# Editing a nanobody against the ribonuclease P protein component

Our target is the ribonuclease P protein component from Thermoanaerobacter pseudethanolicus: MRRKIVKIKKSYEFKKVYSNGKSVANQFVVMYYMENNLGFNRVGYSVSKKIGKSVVRNRVRRLLHESFRLLDIEIKTGFDIIFVARGKIVEADFHTLKNSMRKLIMKTPLYAGNEK

Our starting binder is this nanobody, numbered sequentially like the target: QVQLVESGGGLVQAGGSLRLSCAASGSTLSDYNVGWYRQAPGKQRELVAAILFFGFTNYADSVKGRFTISRGNAKNTVYLQMNSLSVEDTAVYYCAADSDLSVPNINGEFKSAYWGQGTQVTVSS

Computed backbone of the complex, before any changes:
């Protein structure tokens, strides 16, 4: 499954999600999410300097993006979603991270597979 | 396990300032969401300020512009700088460290938090 990605770009949009949204976490990421009333999803990736140097941070952002883009589950529309990297993410490969994202999403209203 | 000790409370005149400290033993706080809560006699405990593990800060409306939460240079400390204090700020202030990282909202308590014993702040008019 390939999904269209619209990225959150503006700092105040990240801040709204951190202030008003909900979150779930595992050892690799914290996922924040909030309804946006836009009719489509937007995704942000936050990788702080404590994760590593620029090369490492860019690798982690790309890994997060690719893992989310290639998720094999249906996600409801109308959400702003932010993945914040935790330190252990530097140890994760693509398949491990993708699986961890799937499990996080399935715990939330983002998961469309629970519609009945 | 994380043990938290608050300090820096006391008696201060209205308009004054205090700096509260939250010190962890047995671990660092750099990977925790940390919040300052307060409880006045007969009132519910409320979140005052939070600093998330990646640096984002949030404040209750009643303290915005007056209070600042920050992390110390030592990775086991978090501070609450409280300026322009008023009588309504009188309360026991608690530090909480959330290892679950799943509840950073202003009106909610952390789900899986370690709590300090509290430090009294009394503001006289």
């Amino acid at each position: 499954m390939r999904r269209k990605i619209v990225k959150i770009k503006k700092s105040y949009e990240f801040k709204k999600v951190y202030s008003n949204g909900k979150s779930v976490a595992n050892q690799f990421v914290v996922m924040y999410y909030m309804e946006n009333n836009l009719g489509f999803n937007r995704v942000g990736y936050s990788v702080s300097k404590k994760i590593g140097k620029s090369v490492v941070r860019n690798r982690v952002r790309r890994l997060l993006h690719e893992s989310f883009r290639l998720l094999d589950i249906e996600i409801k529309t109308g959400f702003d979603i932010i993945f914040v990297a935790r330190g252990k993410i530097v140890e994760a490969d693509f398949h491990t991270l993708k699986n961890s994202m799937r499990k996080l999403i399935m715990k939330t209203p983002l998961y469309a597979g629970n519609e009945k | 396990q994380v043990q938290l000790v608050e300090s820096g409370g006391g008696l201060v005149q209205a308009g004054g300032s205090l700096r509260l400290s939250c010190a962890a033993s047995g671990s660092t706080l750099s990977d925790y969401n940390v919040g300052w809560y307060r409880q006045a006699p007969g009132k519910q405990r409320e979140l005052v300020a939070a600093i998330l593990f990646f640096g984002f800060t949030n404040y209750a409306d009643s303290v915005k512009g007056r209070f600042t939460i920050s992390r110390g240079n030592a990775k086991n400390t978090v501070y609450l700088q409280m300026n322009s204090l008023s009588v309504e700020d009188t309360a026991v202030y608690y530090c909480a460290a959330d290892s679950d990282l799943s509840v950073p909202n202003i009106n909610g308590e952390f789900k899986s938090a370690y709590w300090g014993q509290g430090t009294q702040v009394t503001v006289s008019s």

Every structure and outcome here comes from a computer prediction, with nothing measured in the lab.

## N to D at position 33, F to W at 53, D to V at 100, S to E at 102

We edit the best design so far, which we call the template. Its F53, in CDR2, rests against target V30, V84 and R86, with a backbone hydrogen bond to target K50. Binder D100 and S102 only graze the target, and N33 has no stable partner.

The variant scores below the template, so we drop it. W53 keeps the packing and hydrogen bonds to target Y32, and V100 reaches target V30, but the binder shifts and loses its bonds to target K50. The larger ring may be hard to accommodate.

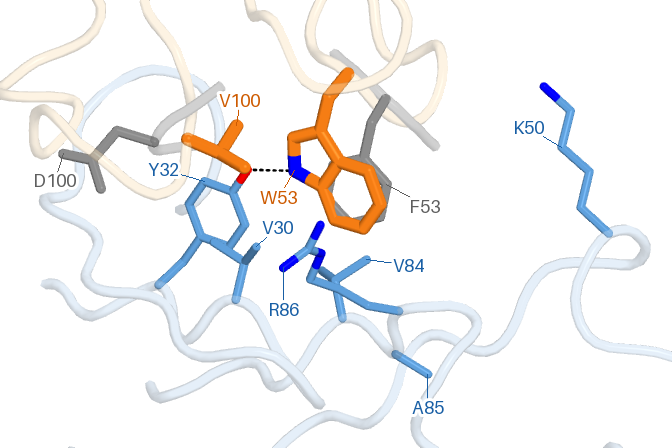
F to W at position 53 and D to V at 100, with old side chains gray, new ones orange, and target residues, including V30, Y32 and R86, blue. Only one of the repeated predictions is pictured each time, with dashes for its possible hydrogen bonds; a bond that most other predictions lack is treated as absent in the text.

## F to S at position 53, F to A at 54, S to A at 102, P to L at 104

Next to binder F53, F54 lies against target Y18, Y32 and V84. In CDR3, S102 brushes the target and P104 has no lasting contact.

Predicted affinity falls sharply, and the template stays. The binder cannot be placed reliably, so we have no new contacts to read. Removing both aromatic rings from a hydrophobic surface is the likeliest cause.

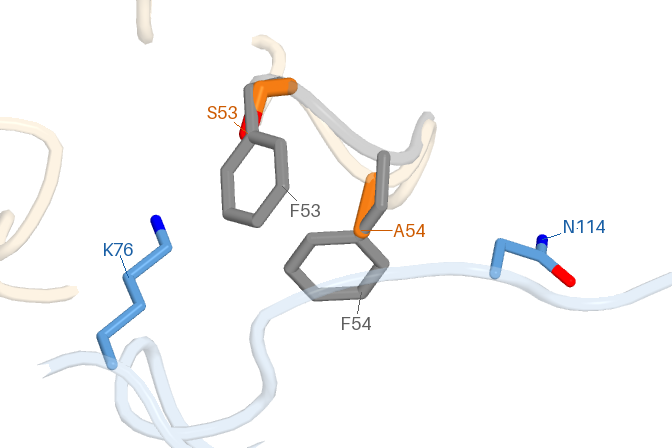
F to S at position 53 and F to A at 54, with the old binder overlaid on the new pose and target K76 and N114 drawn.

## T to A at position 57, S to K at 102, N to G at 107, S to Y at 112

Of these binder residues, only S102 meets the target, lightly, at S23 and V24.

Computed binding probably goes down, and we keep the template. K102 skims target S23, while target R86 gains a salt bridge to binder D100 and loses its packing with binder L101. That exchange offers no clear explanation.

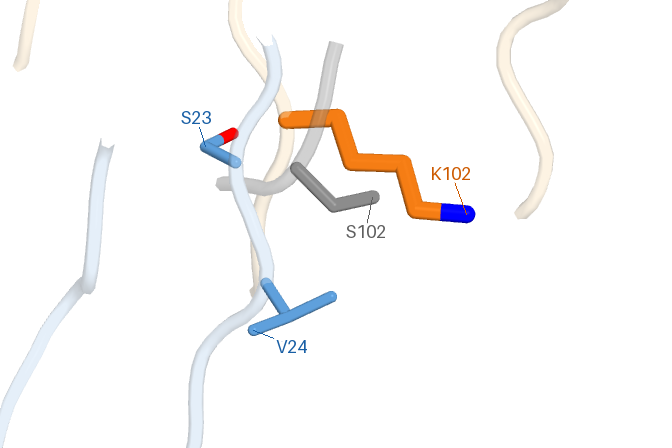
S to K at position 102, beside target S23 and V24.

## S to Y at position 30, F to I at 54, F to K at 56, S to H at 102

Binder F54 and F56 share target Y18, and F56 also leans on target K15. Binder S30 makes a backbone hydrogen bond to target K50, while S102 is peripheral.

The modelled interface deteriorates badly, and we discard the edits. Again, no dependable pose emerges. Isoleucine and lysine plausibly cannot replace flat rings against the target's tyrosines, though the other edits may contribute.

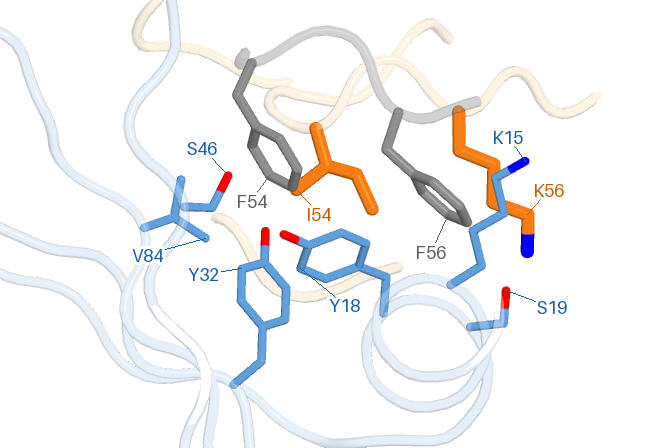
F to I at position 54 and F to K at 56, with target K15, Y18, Y32 and V84.

## N to S at position 58, D to I at 100, P to G at 104, N to R at 105

Binder N58 just reaches target S19, and D100 grazes target A25. Neither P104 nor N105 has a regular partner.

This variant scores above the template and replaces it. I100 settles against target R86, and G104 brushes target S23. The binder shifts, its D31 moving its salt bridge from target K50 to R86, and its L101 moving onto target A25. Isoleucine may suit the hydrocarbon stretch of the arginine, and glycine may let CDR3 relax.

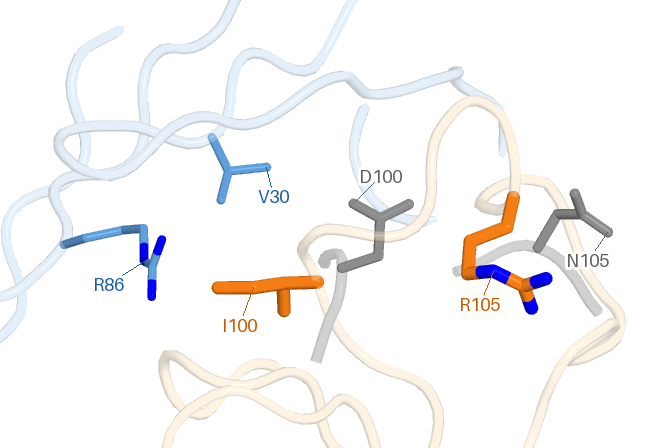
D to I at position 100 and N to R at 105, with target V30 and R86.

## S to D at position 30, V to E at 103, N to R at 107

Binder S30 now only skims target K50, and N107 skims target N20 and G21. Binder V103 makes no consistent contact.

Predicted affinity rises, so we carry these edits forward. Binder R107 lies against target N20, R105 against target G21, and I106 against target S19. E103 makes only glancing contacts, and D30 none that last. The gain may come from CDR3 fitting more closely along this stretch.

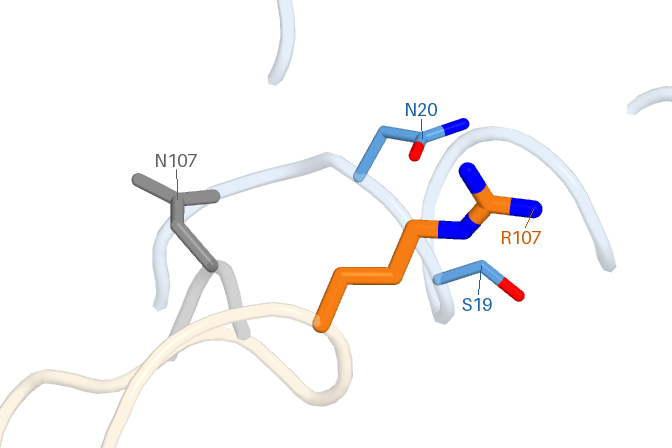
N to R at position 107, near target S19 and N20, with the old binder overlaid on the new pose.

## I to P at position 100, S to Q at 102, G to P at 104, G to E at 108

In the template, I100 sits against target V30 and R86. Binder S102 and G104 hover near target S23, and G108 has no stable contact.

The modelled interaction gets weaker, and the template stands. P104 packs against target S23 and Y32, but P100 hardly reaches the isoleucine's partners, and binder D31 returns from target R86 to K50. Lost packing and a stiffer loop are both reasonable suspects.

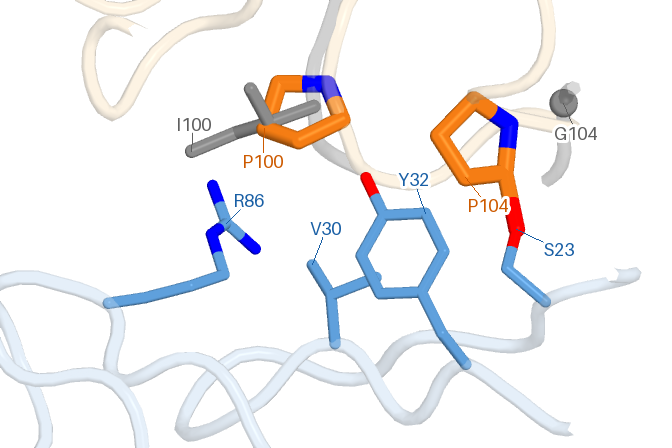
G to P at position 104 and I to P at 100, with target S23, V30, Y32 and R86 and the old binder overlaid on the new pose.

## D to K at position 98, E to A at 109, S to Y at 112

None of these CDR3 residues steadily touches the target.

Computed binding is essentially unchanged, so we retain the template. The replacements find no partners either. Binder R105 gains a hydrogen bond to the backbone of target N20 but approaches the like charge of target K22, and I106 leaves target S19. These effects may cancel.

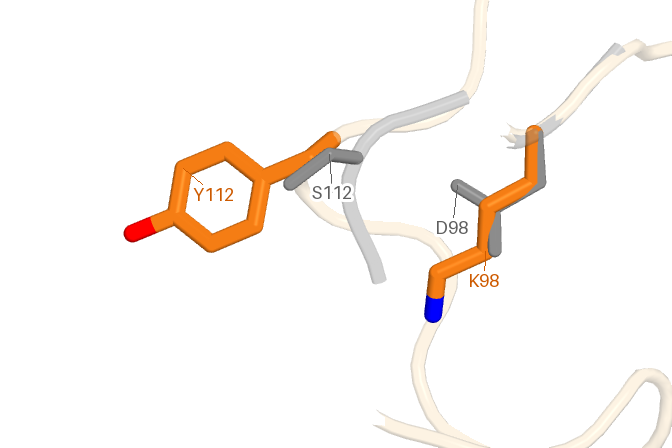
D to K at position 98 and S to Y at 112, with no target residue near enough to draw.

## F to N at position 54, I to D at 100, E to F at 103, G to P at 104

Recall that binder F54 covers target Y18, Y32 and V84, and I100 covers target V30 and R86. E103 and G104 make faint contacts around target S23.

This variant scores far below the template and is set aside. The pose moves, N54 keeps only target V84, and D100 disengages, although F103 makes a backbone hydrogen bond to target S23. Small polar side chains seem poor substitutes on this hydrophobic surface.

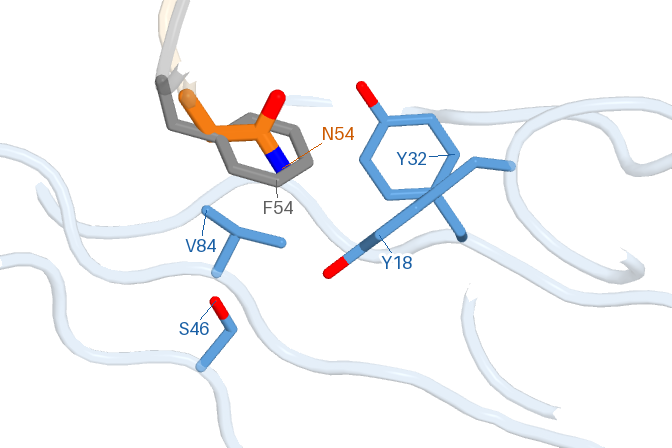
F to N at position 54, with target Y18, Y32, S46 and V84.

## N to D at position 33, T to A at 57, D to K at 98, S to Q at 102

Binder N33 grazes target Y32, and S102 grazes target S23. T57 and D98 lack regular partners.

The modelled interface improves slightly, giving us a new template. Q102 still just reaches target S23, the other replacements touch nothing consistently, and binder I106 leaves target S19. The contacts do not explain this small gain.

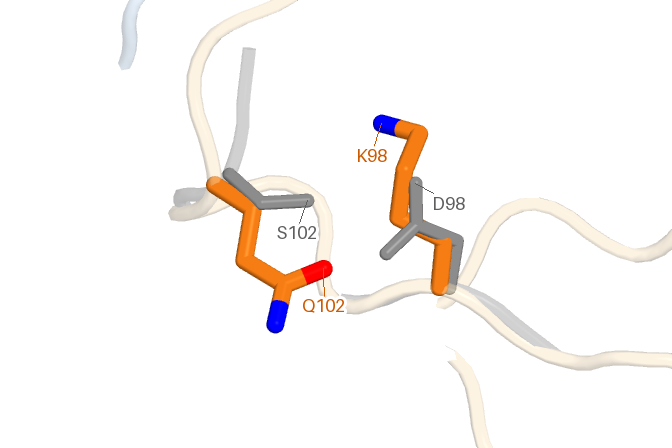
S to Q at position 102 and D to K at 98, with no target residue within drawing range.

## D to I at position 30, E to Y at 103, I to K at 106

These binder residues all touch lightly: D30 at target K50, E103 at target S23, V24 and K107, and I106 at target G21.

Computed binding goes down, so we leave these edits behind. Yet Y103 packs against target V24, K107 and T108 and hydrogen bonds to the target backbone, while K106 meets target K22. Added contacts guarantee nothing. Perhaps removing acids and adding a lysine is unfavorable beside the target's lysines.

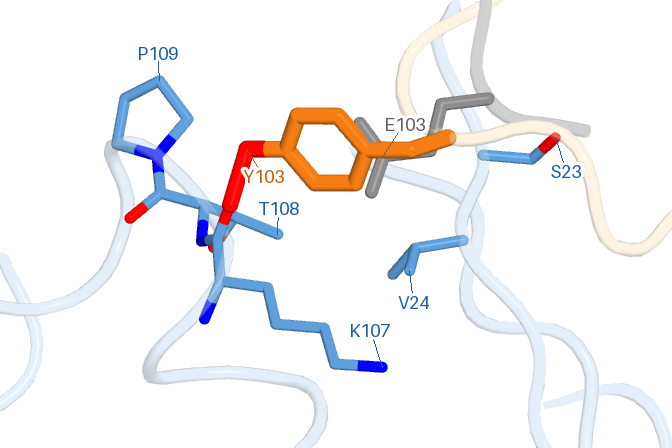
E to Y at position 103, with target V24, K107 and T108.

## F to M at position 56, L to W at 101, E to M at 103, R to D at 105

Binder F56 rests on target K15 and Y18, and L101 on target A25, while E103 remains marginal. R105 hydrogen bonds to the backbone of target N20 and lies along target K22.

Predicted affinity falls, and the template is kept. W101 spreads onto target N26 and R86, but M56 loses target K15, and D105 merely brushes target G21. The missing ring and the arginine's lost reach may outweigh what tryptophan adds.

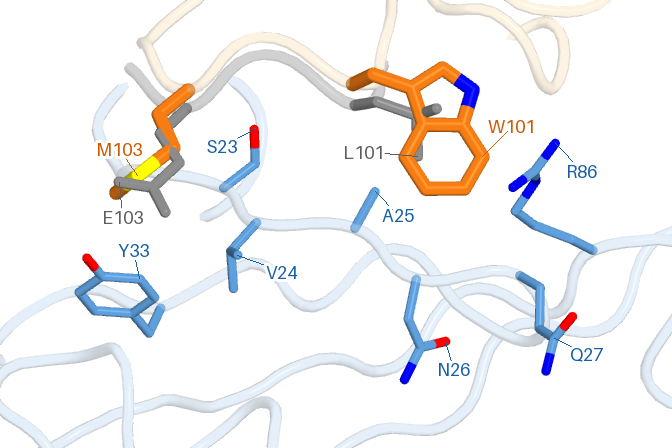
L to W at position 101 and E to M at 103, with target S23, A25, N26, Y33 and R86.

## F to M at position 53, Q to L at 102, G to T at 104

Binder F53 spans target V30, V84 and R86. G104 forms a hydrogen bond between backbones with target S23, which Q102 also skims.

The modelled interaction gets much weaker, and we pass on this variant. M53 retains only target V30, T104 trades the hydrogen bond for packing against target V24, and the binder shifts. A flexible chain probably cannot cover what the ring does, and losing glycine may add to the cost.

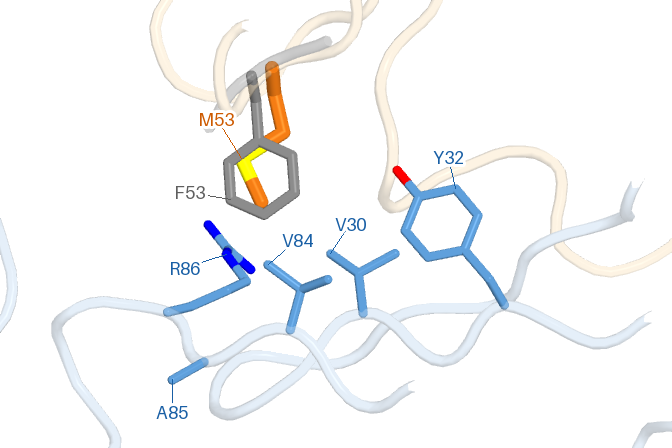
F to M at position 53, with target V30, V84 and R86.

## E to A at position 109, F to E at 110, K to S at 111

This late stretch of CDR3 has no persistent contact with the target.

Computed binding goes up, and the variant becomes our template. The new side chains also lack partners, but binder R105 now hydrogen bonds to the backbone of target Y18 and G21 and rests on target Y32. The effect looks indirect, perhaps through reshaping the loop, and we cannot assign it to any one edit.

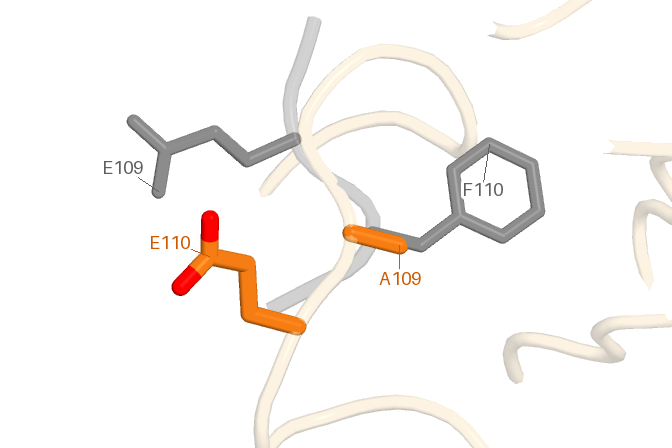
E to A at position 109 and F to E at 110, with no target residue close enough to show.

## S to N at position 58, G to P at 104, R to N at 105

These edits restore starting residues. Binder S58 grazes target S19, G104 grazes target S23, and R105 engages target Y18, G21 and Y32.

The modelled interface deteriorates severely, so the template stays. N58 hydrogen bonds to target S19, but N105 keeps only the bond to target G21. Asparagine is likely too short to span the arginine's site, and proline may constrain the loop.

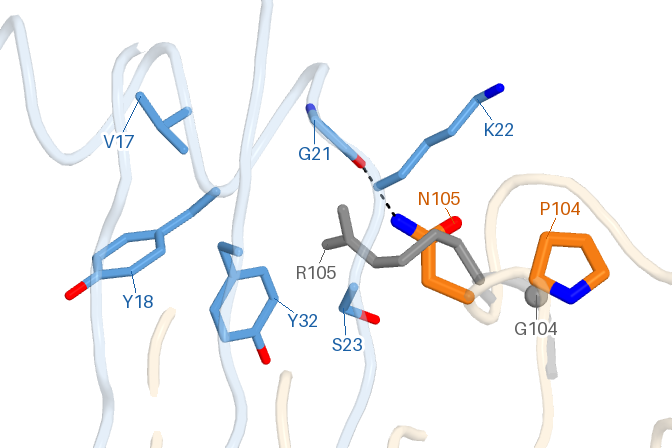
R to N at position 105 and G to P at 104, with target Y18, G21, S23 and Y32.

## What this target wants from a binder

The best design overall is the template that adds A109, E110 and S111. It scores far above the start, and its interface is predicted with confidence.

Here is its sequence: QVQLVESGGGLVQAGGSLRLSCAASGSTLDDYDVGWYRQAPGKQRELVAAILFFGFASYADSVKGRFTISRGNAKNTVYLQMNSLSVEDTAVYYCAAKSILQEGRIRGAESSAYWGQGTQVTVSS

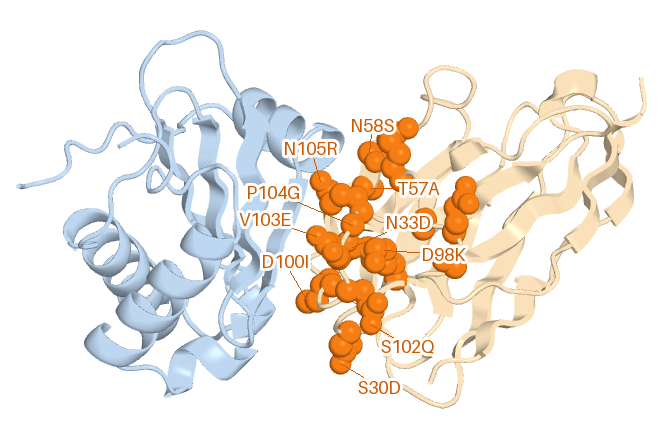
The whole final complex, with the target pale blue, the binder pale orange, and side chains that differ from the start as orange spheres.

The predictions favor an aromatic core in CDR2: F53 on target V30, V84 and R86, F54 on target Y18, Y32 and V84, and F56 on target K15 and Y18. Binder L52 supports it at target Y32.

Around that core, they favor an acid at binder position 31 to pair with target R86, and aliphatic side chains in CDR3: I100 on target V30 and R86, and L101 on target A25 and N26. They also favor a flexible G104 followed by a long hydrogen bond donor, R105, that reaches the target backbone at Y18 and G21.

Because the edits come in groups, these preferences are inferences. Still, every variant that replaces binder F53, F54 or F56, or gives up G104 or R105, scores below its template. The predictions argue against those edits, against proline or aspartate at position 100, and against trading core packing for extra contacts at the rim.